The target, an oncoprotein-induced transcript 3 protein-like sequence from Mytilus: IQDPCNVYRSVNDAEKRSTGFYVDWTVDDPISDEILEEDWYRFFSDNGDDMPTSPPGIMNCGTINPLWLNGTLPTFVDGNMTAIACMQTNNSVCEQSYNIVIRNCDGYYVYHLPPSTSNSSYCFGSGPVKCPHEMSSETETLSRLQFCQND

The starting design, a 70-residue minibinder: QTIEEILSGMSEDELEALRNELDDQALPYMQAAGARAKGPVKYSEDPVVIAMKEIYHTADRLYREKRAAN

Folding the sequences together gives this model.
Amino acid sequence: IQDPCNVYRSVNDAEKRSTGFYVDWTVDDPISDEILEEDWYRFFSDNGDDMPTSPPGIMNCGTINPLWLNGTLPTFVDGNMTAIACMQTNNSVCEQSYNIVIRNCDGYYVYHLPPSTSNSSYCFGSGPVKCPHEMSSETETLSRLQFCQND
Amino acid sequence: QTIEEILSGMSEDELEALRNELDDQALPYMQAAGARAKGPVKYSEDPVVIAMKEIYHTADRLYREKRAAN
């Protein structure tokens, strides 16, 4: 019997999966979880590991069509909680839904995730916006990349 | 005829407008790349996305050069 709080796949470069990471099409390669193997995952990021519980907007979370939690995150005593992830598109905040499982491990979450569709990826964290490309010292560049922080 | 040759004839205002238009159209171009892909999409390998990036970066560079000259 495996406890998902102790046996999970690690994702160590998850900072791009946050609601604050807007894809800069000129330099970024958007994430797609289509190739994700269905398993338990833990996401390691300075931006946090909580799935957003409201639609983050197209092109956020390092992907074109972000997946967000249609519901609430579990407490520690809830155990393994089944949940619905929604794929946001420009047509709908929930164009497609996915059955996932979430476990609160008292300080971090672990997620049982199926693969998503192309152009989509699961969101985690809400930390500072990553700047899509280097500052050009142009004001219009800064306004498009506002809240840029060191990564 | 290269992208550089075509864009070198454009004014500072035209280059800025082209750059901004490409930014405005980025989402549909990226979505189209996903629709063309067989299997997992790699946007850096899609020929339309590659061309759009080249046009954008060339227009941005030429715009900055013309602005600095004034």

The site was made mostly of target loops. Target W25 lay against L22, A26 and M30 of the binder's second helix and M52, K53 and Y56 of its third, while a binder loop reached target D29, P30 and I35. All structures were computed, and every change in binding reflects a model's prediction, not a measurement.

The first mutant combined Y43M and K53P. Y43 had lain against target P30 and I64 and hydrogen-bonded to D29 and N119, while K53 had touched target W25 and T26. Introduced into the starting design, the pair produced a large loss in predicted binding. The model could not place the binder reliably. Methionine lacks tyrosine's ring and hydroxyl, and proline disrupts helices, so either could have been responsible.

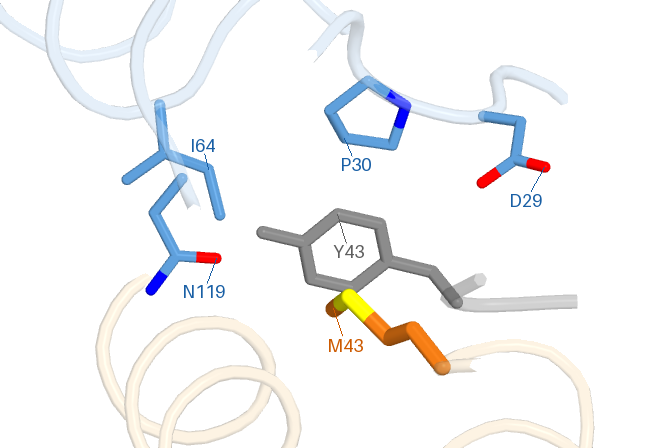
Y43M overlaid on the earlier pose near target D29, P30, I64 and N119, with the old side chain gray, the new one orange and target residues blue. These views use one predicted model apiece and draw its polar contacts as dashes; some don't hold up in repeat predictions, and the text doesn't count them.

M30Y came with H57K. M30 had rested on target W25 and P30, and H57 had hydrogen-bonded to the backbone of target T26. With both made, predicted recognition deteriorated sharply. Again no trustworthy pose emerged. A rigid tyrosine may not have fitted methionine's space, or lysine may have missed the backbone bond.

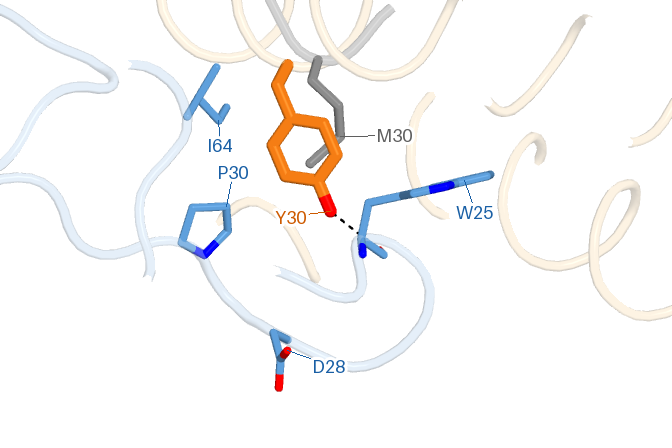
M30Y beside target W25, D28, P30 and I64.

R36Q changed a second-helix residue with no steady contact. Once it was made, the modelled interaction was strengthened, and this mutant became the running best. Q36 did not engage the target either, but binder Q31 and Y56 gained hydrogen bonds to target N90 and H133, while binder D23 neared the like-charged target E134. The benefit was presumably indirect.

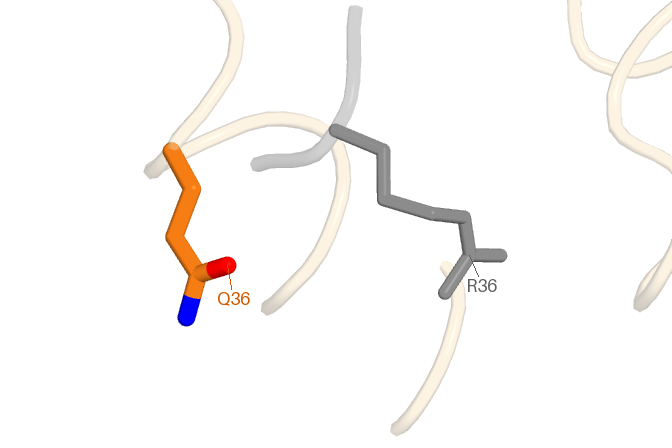
R36Q, with the old binder overlaid on the new pose and no target residue close enough to draw.

Q31R and P40F followed. Q31 had touched target I64 and hydrogen-bonded to N90, and P40 had sat against target E34 and I35. Introduced into the running best, they produced a loss in predicted binding. R31 only grazed target I58 and N90, and F40 found no lasting partner. Both may have been too large to seat as their predecessors had.

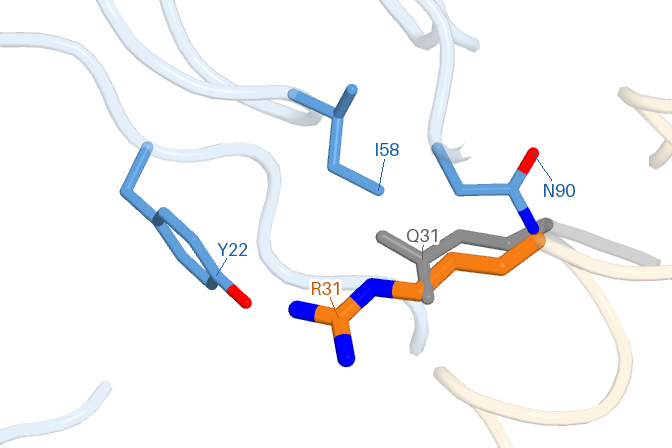
Q31R near target Y22, I58 and N90, with the old binder overlaid on the new pose.

Q31H was paired with V41Y, replacing the same glutamine and a loop valine that brushed target S118 and N119. Predicted recognition deteriorated. The pose shifted, H31 held no steady contact, Y41 merely skimmed N119, and binder M30 left target P30. Histidine may have lacked glutamine's flexible reach, though the tyrosine could also have moved the binder.

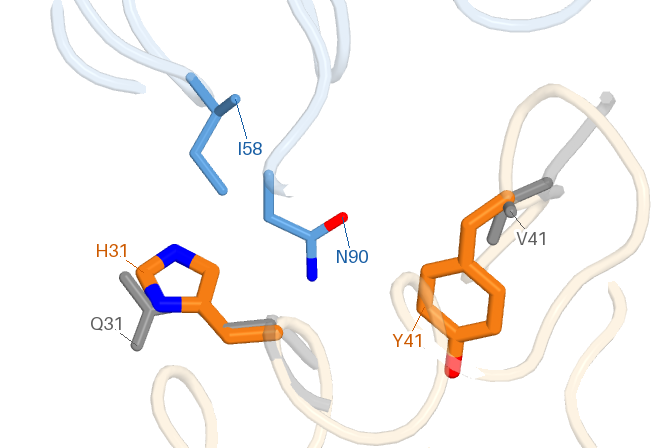
Q31H and V41Y, with target I58 and N90 drawn and the old binder overlaid on the new pose.

L27I altered a leucine lying against target M59. Once it was made, the modelled interaction was strengthened, and the substitution was carried forward. I27 touched the same methionine, so the contacts did not explain the gain. Its different branching may have suited this hydrophobic spot better.

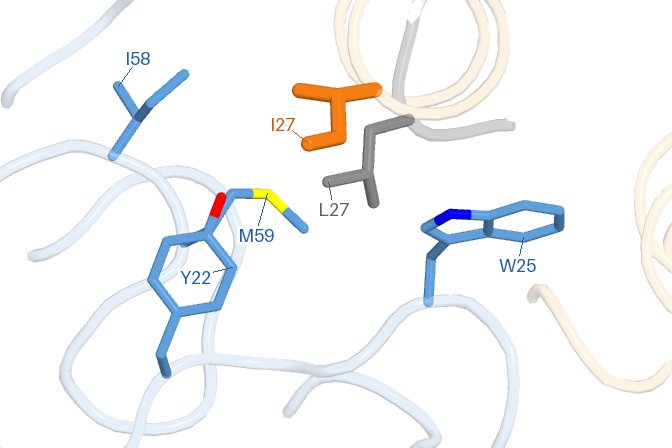
L27I among target Y22, W25, I58 and M59.

R19L came with Q31E. R19 had no regular partner, whereas Q31 now touched target I64 and N90 and hydrogen-bonded to N65. Introduced into the running best, the pair produced essentially no net change in predicted binding and was not kept. L19 stayed clear, while E31 remained on I64 and hydrogen-bonded to N65, N90 and, through a backbone bond, N119. Binder D23 and Y43 lost contacts elsewhere. Glutamate shares glutamine's shape and accepts hydrogen bonds, which may explain the tolerance.

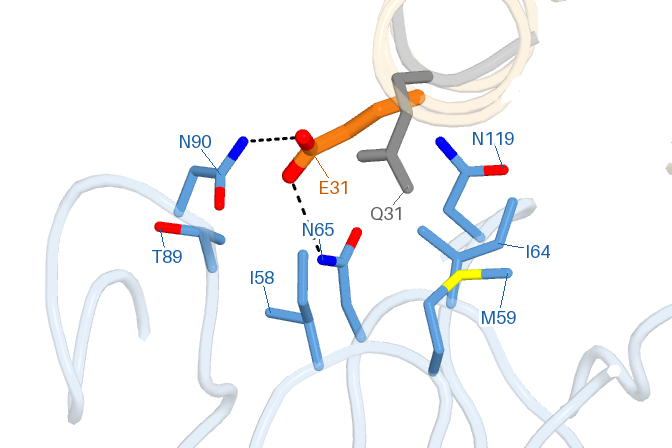
Q31E near target I64, N65, N90 and N119.

Q25E and K53R changed a glutamine without steady contacts and the lysine resting on target W25 and T26. With both made, predicted recognition improved, giving a new running best. E25 stayed out of contact, but R53 hydrogen-bonded to the backbone of target W25, T26 and D28 and also lay against V27. Binder Q31 and S44 gained backbone hydrogen bonds, while Y56 lost its bond to target H133. Arginine's guanidinium can bridge neighbouring carbonyls, making it the likelier contributor, although it was not tested alone.

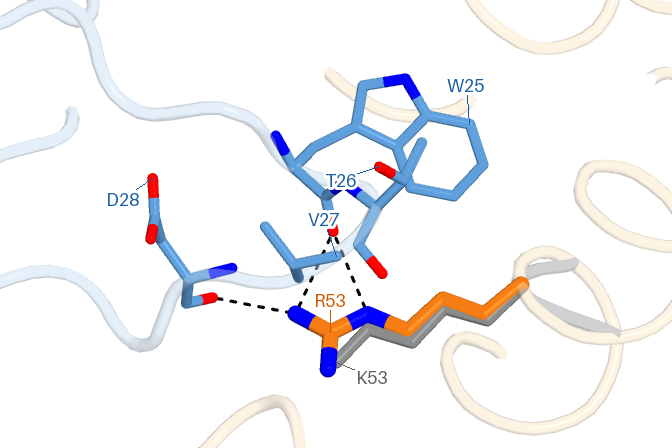
K53R beside target W25, T26, V27 and D28, with the old binder overlaid on the new pose.

R19M returned to the arginine that had no regular partner. Once it was made, the modelled interaction was preserved much as in the running best, which stayed in place. M19 made no steady contact either, suggesting that this position lay outside the interface.

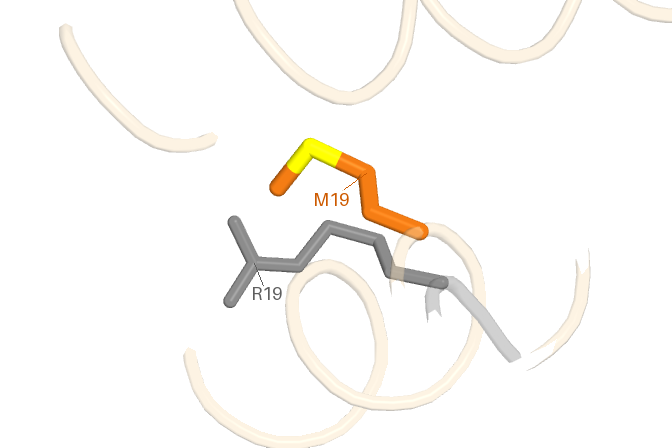
R19M, with no target residue near enough to draw.

A26M and A37F enlarged an alanine against target W25 and another at the edge of target S118. Introduced into the running best, they produced a loss in predicted binding. Both new residues kept the same partners, and binder G39 gained a backbone bond to target E34, but binder M30 lost its backbone bond to target N119. The added bulk may have nudged the second helix out of place.

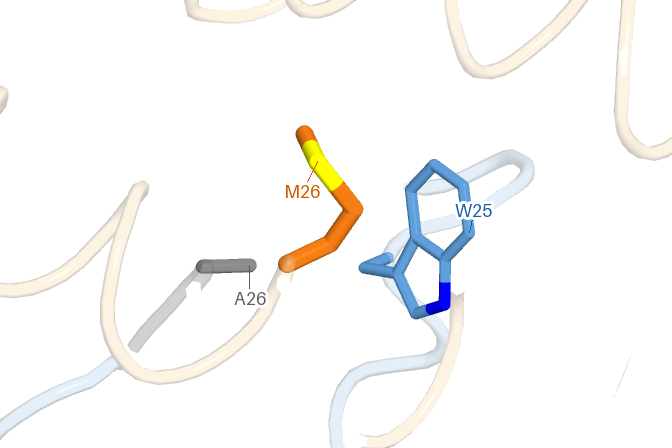
A26M beside target W25.

R64N replaced a third-helix arginine that only brushed target E140. Predicted recognition continued about unaltered, and the substitution was not kept. N64 had no steady contact, and binder M30 slipped off target W25. The peripheral charge pairing had probably contributed little.

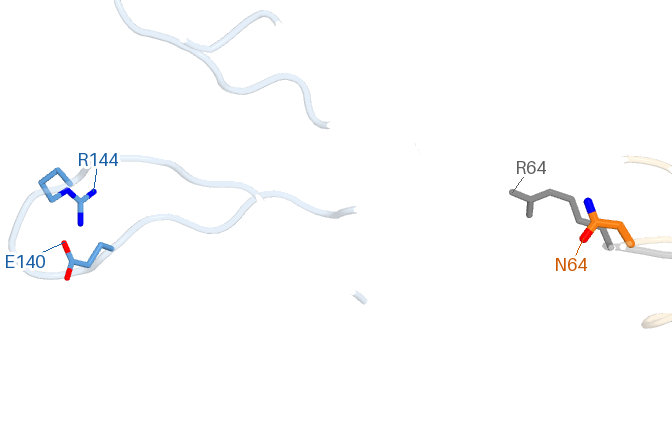
R64N near target E140 and R144.

A37V and K42Q changed loop residues that grazed target S118 and D29, respectively. Once they were made, the modelled interaction was severely undermined. Those faint contacts persisted, but binder M30 lost both target I64 and its backbone bond to N119. The cause was unclear: valine may have reshaped the loop, or lysine's charge may have mattered beside the acidic target stretch.

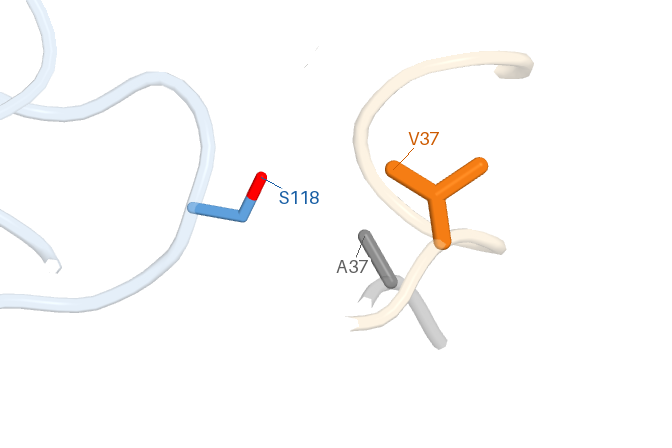
A37V beside target S118.

G34Q came with M52V. G34 had made a backbone hydrogen bond to target S118, and M52 had lain against target W25. Introduced into the running best, they produced a large loss in predicted binding. V52 still touched W25, but Q34 met target I64 and N119 in place of S118, the pose shifted, and binder M30 lost target P30, I64 and N119. A side chain at 34 may have prevented the close approach that glycine allowed, though valine's share was unknown.

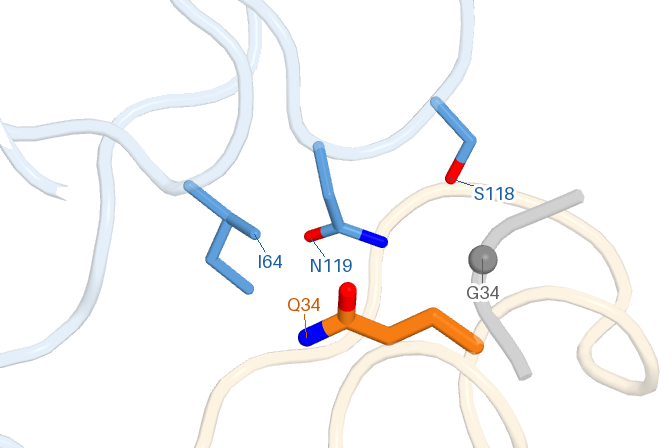
G34Q near target I64, S118 and N119.

A26G and R53K removed the methyl against target W25 and the arginine bonded to the target's W25–D28 backbone. With both made, predicted recognition deteriorated greatly. G26 hardly reached W25, and K53 touched W25 and T26 without hydrogen-bonding. Binder Q31 and G34 also lost backbone bonds. This fitted a role for arginine, but glycine could also have cost packing and helix stability.

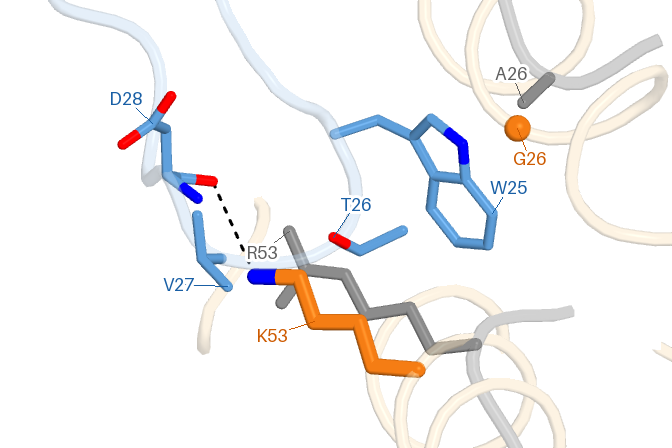
R53K and A26G, with target W25, T26, V27 and D28.

M52E put a charge on a residue lying against target W25. Once it was made, the modelled interaction was roughly preserved, and the running best was retained. E52 still touched W25, probably through its methylene groups. Binder P40 gained contacts with target S32 and E34, while Q31 lost its backbone bond to target N119. Position 52 apparently did not require a wholly hydrophobic side chain.

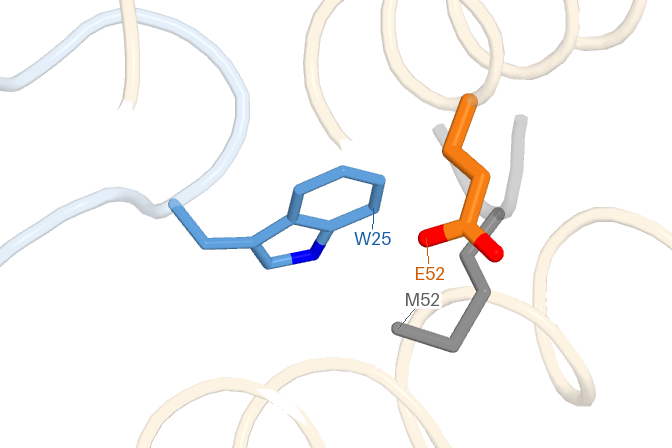
M52E beside target W25.

P40W replaced the loop proline resting on target I35. Introduced into the running best, it produced a loss in predicted binding. W40 kept I35 and added target S32, so lost contact was not the explanation. As with the earlier phenylalanine, an aromatic ring may have been a poor exchange for proline's restraint on the loop.

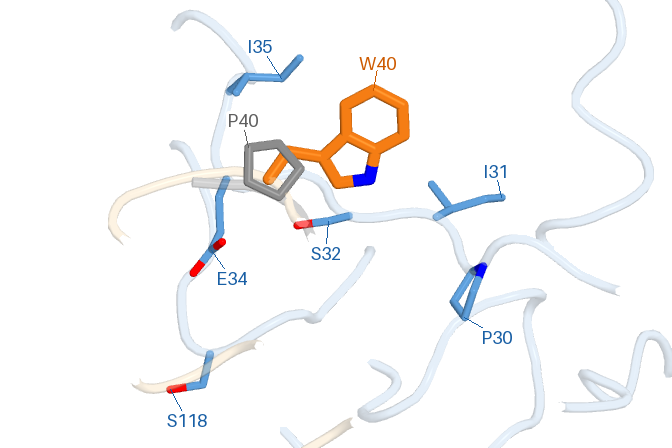
P40W near target S32, E34 and I35.

D23I replaced the aspartate hydrogen-bonded to target W25. Predicted recognition deteriorated sharply. I23 scarcely touched W25 and the pose shifted. Some new contacts formed, but binder L22, I27 and M30 left target W25, M59 and P30, respectively. The carboxylate had probably fixed the helix's position by accepting a bond from the indole NH, which isoleucine cannot do.

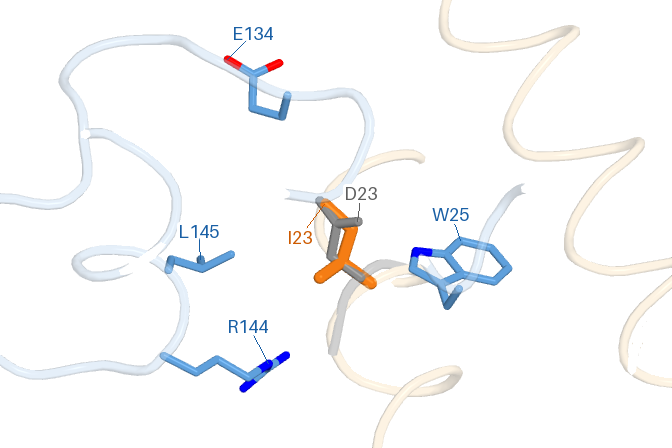
D23I near target W25, E134, R144 and L145, with the old binder overlaid on the new pose.

The best design overall carried Q25E, L27I, R36Q and K53R, had a confidently modelled interface, and was predicted to bind far better than the start: QTIEEILSGMSEDELEALRNELDDEAIPYMQAAGAQAKGPVKYSEDPVVIAMREIYHTADRLYREKRAAN

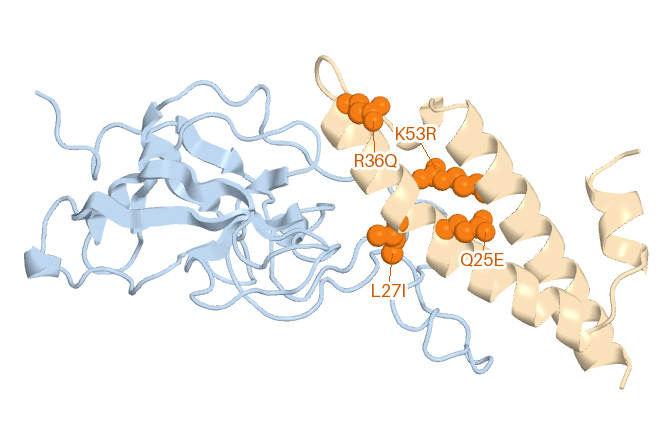
The final complex, with the target pale blue, the binder pale orange and side chains that differ from the start as orange spheres.

The predictions favored enclosing target W25 with binder L22, A26, M30, M52 and Y56, with aspartate at 23 supplying a hydrogen bond; position 52 also tolerated glutamate. They favored isoleucine at 27 against target M59 and glutamine over arginine at 36. On evidence from paired substitutions, they also favored arginine at 53 and histidine at 57 for the target backbone around T26, and glutamine or glutamate at 31 near target I64 and N90. Binder Y43 and S44 held target D29, with M30 and Y43 covering P30 and I64. Positions 19 and 64 accepted the changes tried.

The clearest things to avoid, by prediction, were isoleucine at 23 and tryptophan in place of P40. Mutants with larger residues at 26, 30, 34 or 37, glycine at 26, methionine at 43 or proline at 53 also fared worse, although each carried a second substitution that could share the blame.